Antibody Fv variants against an XRE family transcriptional regulator

Target, an XRE family transcriptional regulator from Microbacteriaceae: MPEPSSEASRILGDRLRRRRRQLSLNQEAVAHRAGLNVSNYARIERGHGNPTFHTLIRLAAVLGLEPGELMSGFSAEHLPEPRGGPETVLIRRLR

Starting Fv, numbered sequentially along the heavy (H:) and light (L:) chains: VH: QVQLVQSGAEVKKPGASVKVSCKAFGYTFTEYEIHWVRQAPGQGLEWVGWIAPKDGLSRYAQKFQGRVTMTRDTSISTAYMELSRLRSDDTAVYYCARFIDLPTENYFDYWGQGTMVTVSS VL: DIQMTQSPSSVSASVGDRVTIACQASQSVKKYLNWYQQRPGKAPQLLIYKASNLHSGVPSRFSGSGSGTDFTLTINSLQPEDFATYYCQQSFKLPYTFGGGTKLEIK

Here is the predicted structure of the unmutated complex.
Amino acid sequence: MPEPSSEASRILGDRLRRRRRQLSLNQEAVAHRAGLNVSNYARIERGHGNPTFHTLIRLAAVLGLEPGELMSGFSAEHLPEPRGGPETVLIRRLR
Amino acid sequence: QVQLVQSGAEVKKPGASVKVSCKAFGYTFTEYEIHWVRQAPGQGLEWVGWIAPKDGLSRYAQKFQGRVTMTRDTSISTAYMELSRLRSDDTAVYYCARFIDLPTENYFDYWGQGTMVTVSS
Amino acid sequence: DIQMTQSPSSVSASVGDRVTIACQASQSVKKYLNWYQQRPGKAPQLLIYKASNLHSGVPSRFSGSGSGTDFTLTINSLQPEDFATYYCQQSFKLPYTFGGGTKLEIK
Repeated sequence: MPEPSSEASRILGDRLRRRRRQLSLNQEAVAHRAGLNVSNYARIERGHGNPTFHTLIRLAAVLGLEPGELMSGFSAEHLPEPRGGPETVLIRRLR
Repeated sequence: QVQLVQSGAEVKKPGASVKVSCKAFGYTFTEYEIHWVRQAPGQGLEWVGWIAPKDGLSRYAQKFQGRVTMTRDTSISTAYMELSRLRSDDTAVYYCARFIDLPTENYFDYWGQGTMVTVSS
Repeated sequence: DIQMTQSPSSVSASVGDRVTIACQASQSVKKYLNWYQQRPGKAPQLLIYKASNLHSGVPSRFSGSGSGTDFTLTINSLQPEDFATYYCQQSFKLPYTFGGGTKLEIK
């Protein structure tokens, strides 16, 4: 099984799969209602997609979720390091 | 190689419960649903329900709601089906099977050997 | 629930014969239709998935066709090991349901 694109992509895929199976839907049913081909949806569900913001909103609607439910708990730590490594940019909080 | 090995035959009285185990070998247990299918003697196949080992999500056929519970122990790659308030028409061979849930493949690819559950007074 | 109806319930045939088994769904299952073979005392084994695709290791004498509500399993040139019970099964909508089975017996 190929590695997910990122921890974020893996988590998103797992949330989509769990909700879809909770609703007793197959992948084609979700893809069709979201305006995606089934191959692209399957890739997202396996953690290999980086879906657009519009795609996320459509998937949430199809699955009866608020978009925030799909996005909760994500942080930059769930993404690969940006080019240049972690010491490249430090954003300091100033008061 | 993929294999599902089930617990041995059970003889039960009406009103009792039975718990059948299904141990998975040769694949990542948490990545595939386990479904349970039964077959009464001389009869066809009847779907009972499924469990997702990753998180324990499960669904049951309506005729078994309230009497069946599916669980798993991921540390030993084992799924369980417990059927309570047994009656004589629950006598059957109970199979566990791995379900493939892909865009082009939706089927039971590997089955356990079956567990005979006999309910008699 | 989607009802699956198989016909015939049994058929007698000889080695070398061609046999056709029908399966009808009470509503469209698109191509989400599988065929299983069950030998006496054994678990079912997948033969055909998504109406017409042979599972790995299944002999080419088996073929499947159909979509929607009407499906067919065909066995060309029967062999002694083909005498078994055959089940169709829809995987379109839970609960997944099976046909009543077709017992293929030696004549």

Every structure and effect on binding described here was computed, and none was measured experimentally.

1. H:L57Q/H:R59T ranked far lower than the starting design, which remained the reference. In CDR-H2, H:L57 had rested against target Q22, and H:R59 had hydrogen-bonded to that residue's backbone. The candidate could not be placed reliably on the target. Losing the nonpolar contact or arginine's reach may have mattered, but the mutations were not tested separately.

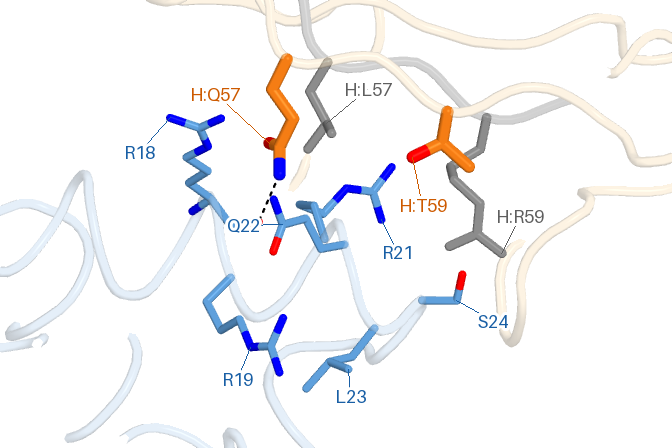
H:L57Q/H:R59T near target R18, R21, Q22 and S24, with old side chains in gray, new ones in orange and target residues in blue. Throughout, dashed lines are the polar contacts of just the one model drawn; the discussion ignores those that don't recur across predictions.

2. H:E33W/L:K30R made predicted binding much weaker and was dropped. H:E33 in CDR-H1 had formed a salt bridge with target R21, as had L:K30 in CDR-L1 with target E28. No dependable pose emerged. Tryptophan seems the likelier cause, since it removed a charge and added bulk, whereas arginine kept lysine's charge.

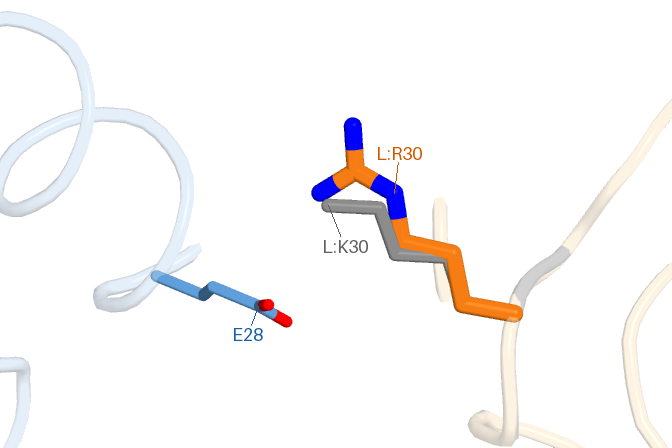
L:K30R beside target E28, with the candidate laid onto the reference pose.

3. H:L102G was expected to be a much stronger binder and became the reference. Leucine and glycine at this CDR-H3 position both only grazed target Q27, and neighbouring H:D101 lost its backbone hydrogen bond to that glutamine, so the contacts did not explain the gain. Possibly the loop fitted better without a bulky side chain.

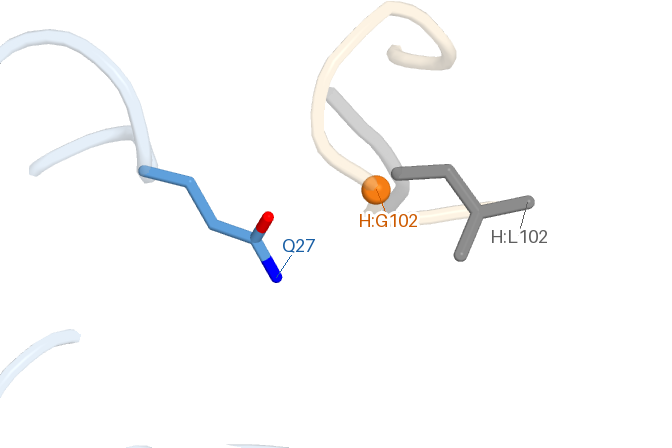
H:L102G next to target Q27.

4. H:I100V left predicted binding about the same and was not kept. Neither residue made lasting contact with the target, so shortening this CDR-H3 side chain by a carbon apparently mattered little.

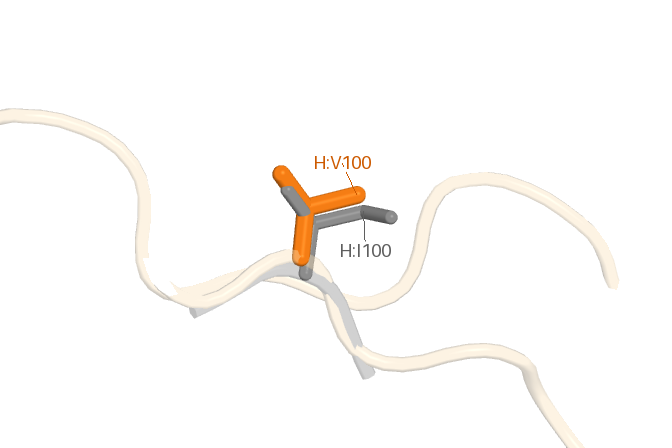
H:I100V, with no target residue close enough to draw.

5. H:P103G/L:L94E ranked higher, and both mutations were carried forward. H:P103 had leaned on target V38 and A42, while the glycine made a backbone hydrogen bond to target Q27. In CDR-L3, L:L94 had only brushed target S24, but glutamate hydrogen-bonded to it and formed a salt bridge with target R21. H:E33, H:K54 and H:R59 also gained packing against target R21, D14 and S24, respectively. An acid plausibly suited this polar, positive patch better than leucine, though either mutation could have supplied the gain.

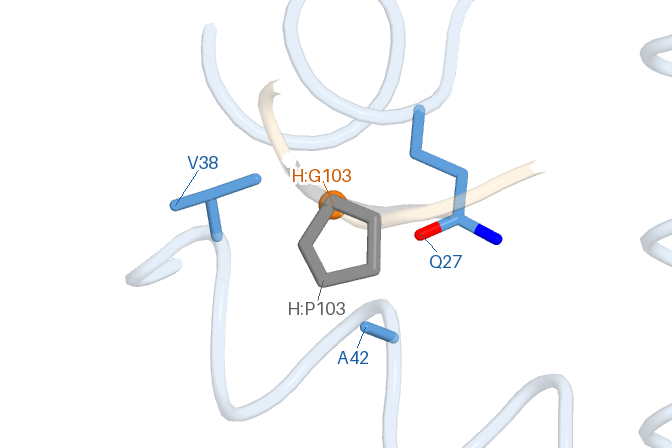
H:P103G with target Q27, V38 and A42.

6. H:G102T/H:T104V was expected to hurt badly, so the reference stood. The new H:T102 reached toward target Q27, A42 and R46 but hardly engaged them. H:T104 had packed against target V38, which valine only skimmed. The backbone hydrogen bond from H:G103 to target Q27 disappeared, although H:D101 also left the like charge of target E45. A branched residue at H:102 may have distorted the loop, but the valine could share the blame.

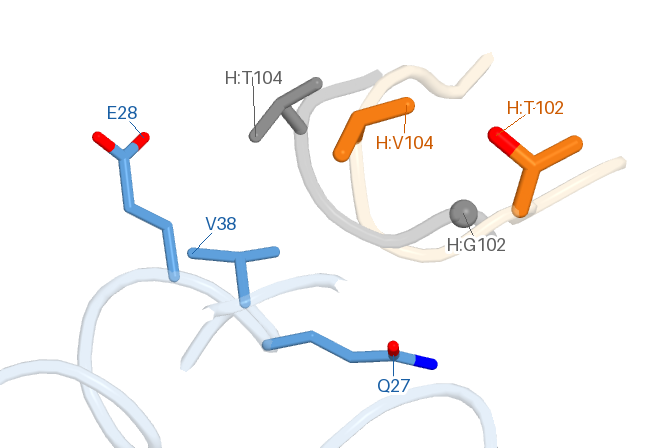
H:G102T/H:T104V near target Q27, E28 and V38.

7. With L:Y32F, predicted binding was weaker, and tyrosine stayed. This CDR-L1 tyrosine had hydrogen-bonded to target E28, while phenylalanine simply lay against target N26 and E28. Since only the hydroxyl was removed, the result suggests that ring packing could not make up for the hydrogen bond.

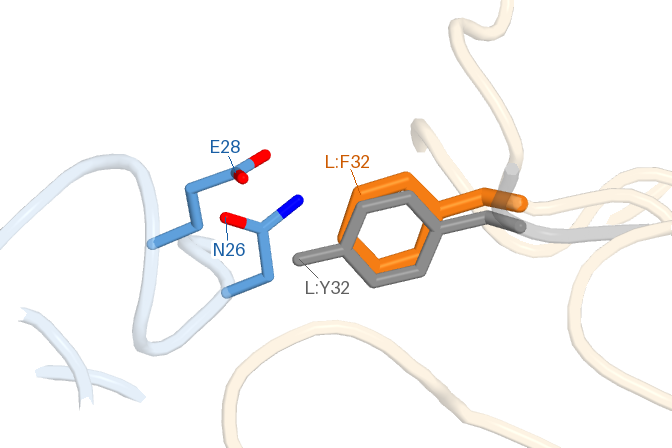
L:Y32F beside target N26 and E28.

8. L:Y32E ranked far lower and was discarded. It gave no trustworthy pose to inspect, but replacing the aromatic hydrogen-bond donor to target E28 with another carboxylate probably turned attraction into repulsion.

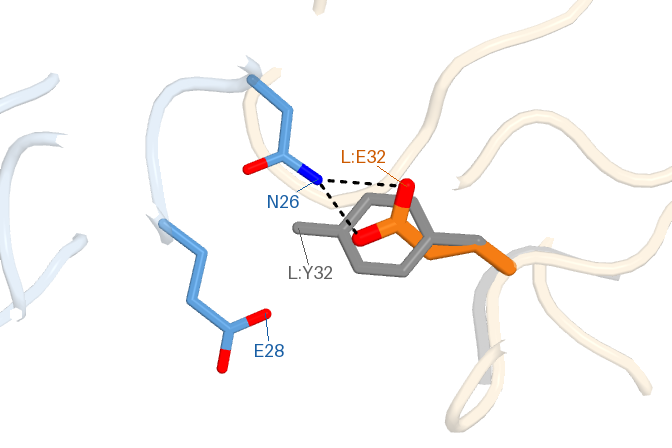
L:Y32E beside target N26 and E28.

9. H:G102A was expected to help and became the reference. Alanine touched target Q27 as lightly as glycine had, but H:D101 regained a salt bridge with target R21 seen in the starting design, and H:T104 now packed against target E28. A methyl group may have steadied the loop without the crowding that leucine, and perhaps threonine, would bring.

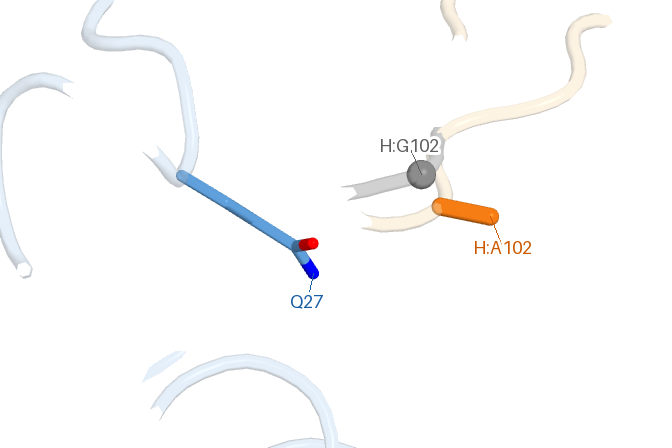
H:G102A next to target Q27.

10. H:E31D ranked about level with the reference and was not adopted. The CDR-H1 glutamate had no persistent target contact. Aspartate kept the charge and met target M1, but a contact with a probably mobile chain end may be worth little.

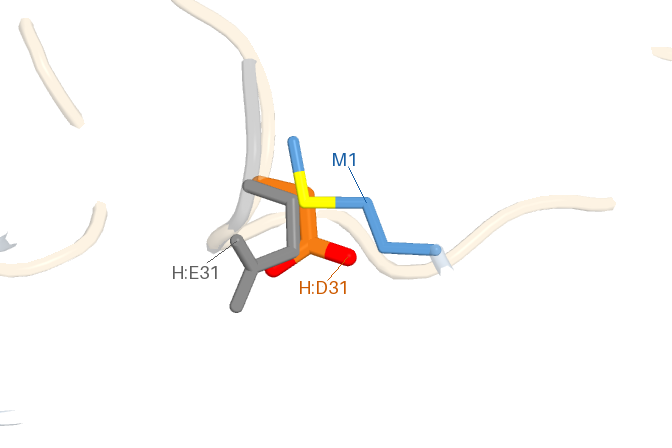
H:E31D with target M1.

11. H:E33K/H:N106T was expected to be a far weaker binder and was set aside. H:E33 had both packed against target R21 and paired with its charge, whereas H:N106 in CDR-H3 had scarcely reached target N26. The candidate had no reliable pose. Charge reversal beside the arginine is the more plausible cause, although it was not isolated.

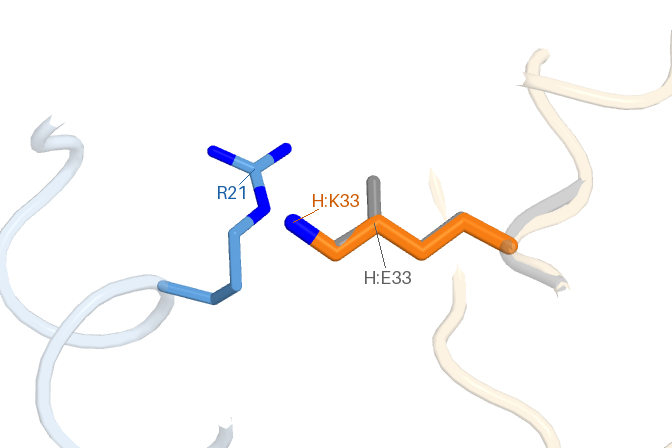
H:E33K beside target R21, with the candidate laid onto the reference pose.

12. L:Y96E made little difference to predicted binding, and the reference was kept. This CDR-L3 tyrosine had hydrogen-bonded to target R21 in the starting design but by now only grazed it. Glutamate found no steady partner, suggesting that an acid needs suitable reach and orientation to benefit from a nearby arginine.

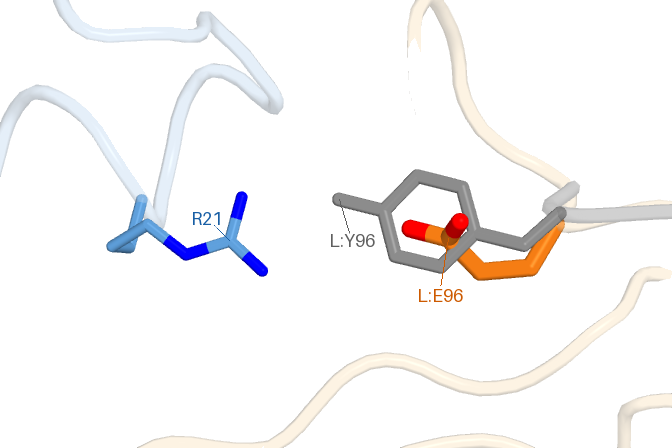
L:Y96E near target R21.

13. H:N106V ranked about the same and was not carried forward. Valine lost asparagine's faint contact with target N26. Meanwhile H:F99 gained packing against target R21, and H:D101 lost its salt bridge to that residue, changes that may have offset each other.

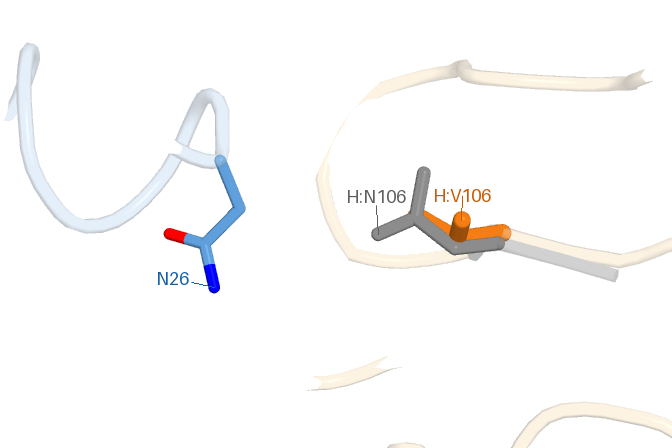
H:N106V near target N26.

14. For L:Y32N, predicted binding was much weaker, so tyrosine was again retained. It had rested on target N26 and hydrogen-bonded to target E28, whereas asparagine barely reached the latter. The salt bridges from L:K30 to target E28 and from H:D101 to target R21 were lost too. Polarity without the ring's length and surface was apparently not enough.

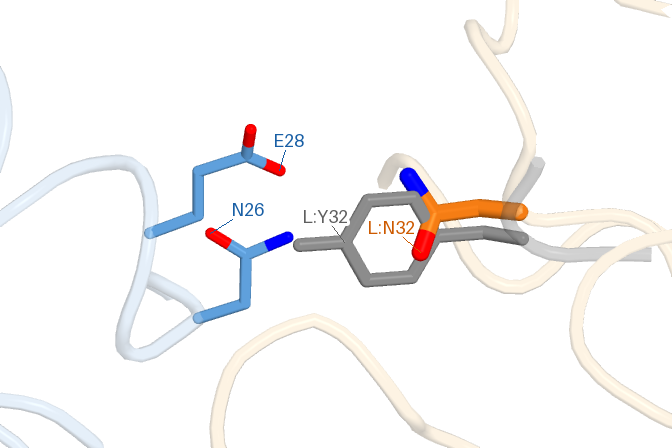
L:Y32N beside target N26 and E28.

15. H:W50L/H:F99W was expected to hurt severely and was rejected. H:W50 in CDR-H2 had lain against target R21, which H:F99 in CDR-H3 touched only lightly. No convincing pose was found. Leucine lacks the flat aromatic face that suits arginine, and the larger ring at H:99 may have crowded the site, but their effects could not be separated.

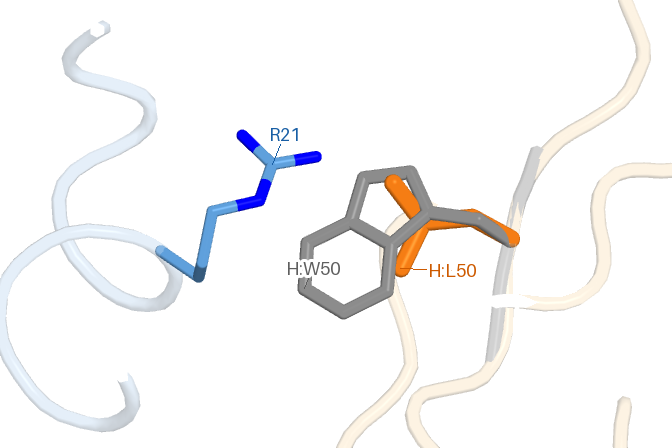
H:W50L beside target R21, with the candidate laid onto the reference pose.

The best design overall was candidate 9, which carried H:L102A/H:P103G/L:L94E relative to the start. It ranked far higher than the starting design, and its interface was predicted with confidence.

Final sequence: VH: QVQLVQSGAEVKKPGASVKVSCKAFGYTFTEYEIHWVRQAPGQGLEWVGWIAPKDGLSRYAQKFQGRVTMTRDTSISTAYMELSRLRSDDTAVYYCARFIDAGTENYFDYWGQGTMVTVSS VL: DIQMTQSPSSVSASVGDRVTIACQASQSVKKYLNWYQQRPGKAPQLLIYKASNLHSGVPSRFSGSGSGTDFTLTINSLQPEDFATYYCQQSFKEPYTFGGGTKLEIK

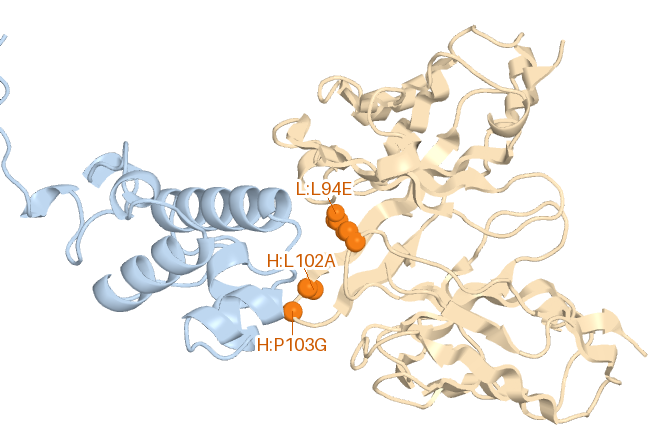
The whole final complex, with the target in pale blue, the binder in pale orange and side chains that differ from the start as orange spheres.

Against this largely helical, charged site, the predictions favor surrounding target R21 with acids at H:33, H:101 and L:94 and an aromatic face at H:50. In the final model, H:D101 also paired with target R20, and L:E94 hydrogen-bonded to target S24. Complementary charges extended across the interface, with H:K54, H:D55 and L:K30 meeting target D14, R18 and E28, respectively. H:L57 packed against target R18, R21 and Q22, H:R59 rested on target S24, and L:F92 made a backbone hydrogen bond to target N26. Support for these positions came from modelled contacts or paired mutations.

Single mutations gave clearer preferences: tyrosine at L:32, offering a ring and a hydroxyl to target N26 and E28, and a small residue at H:102, with alanine ahead of glycine. Next to it, the preferred loop had H:G103 bonding through its backbone to target Q27 and H:T104 against target E28 and V38.

The predictions argue against bulk at H:102 and against phenylalanine, asparagine or glutamate at L:32. Less directly, they disfavor a positive or bulky residue at H:33, losing the ring at H:50, and replacing H:L57 and H:R59 together. The mutations tried at the marginal positions H:31, H:100, H:106 and L:96 offered no clear predicted gain.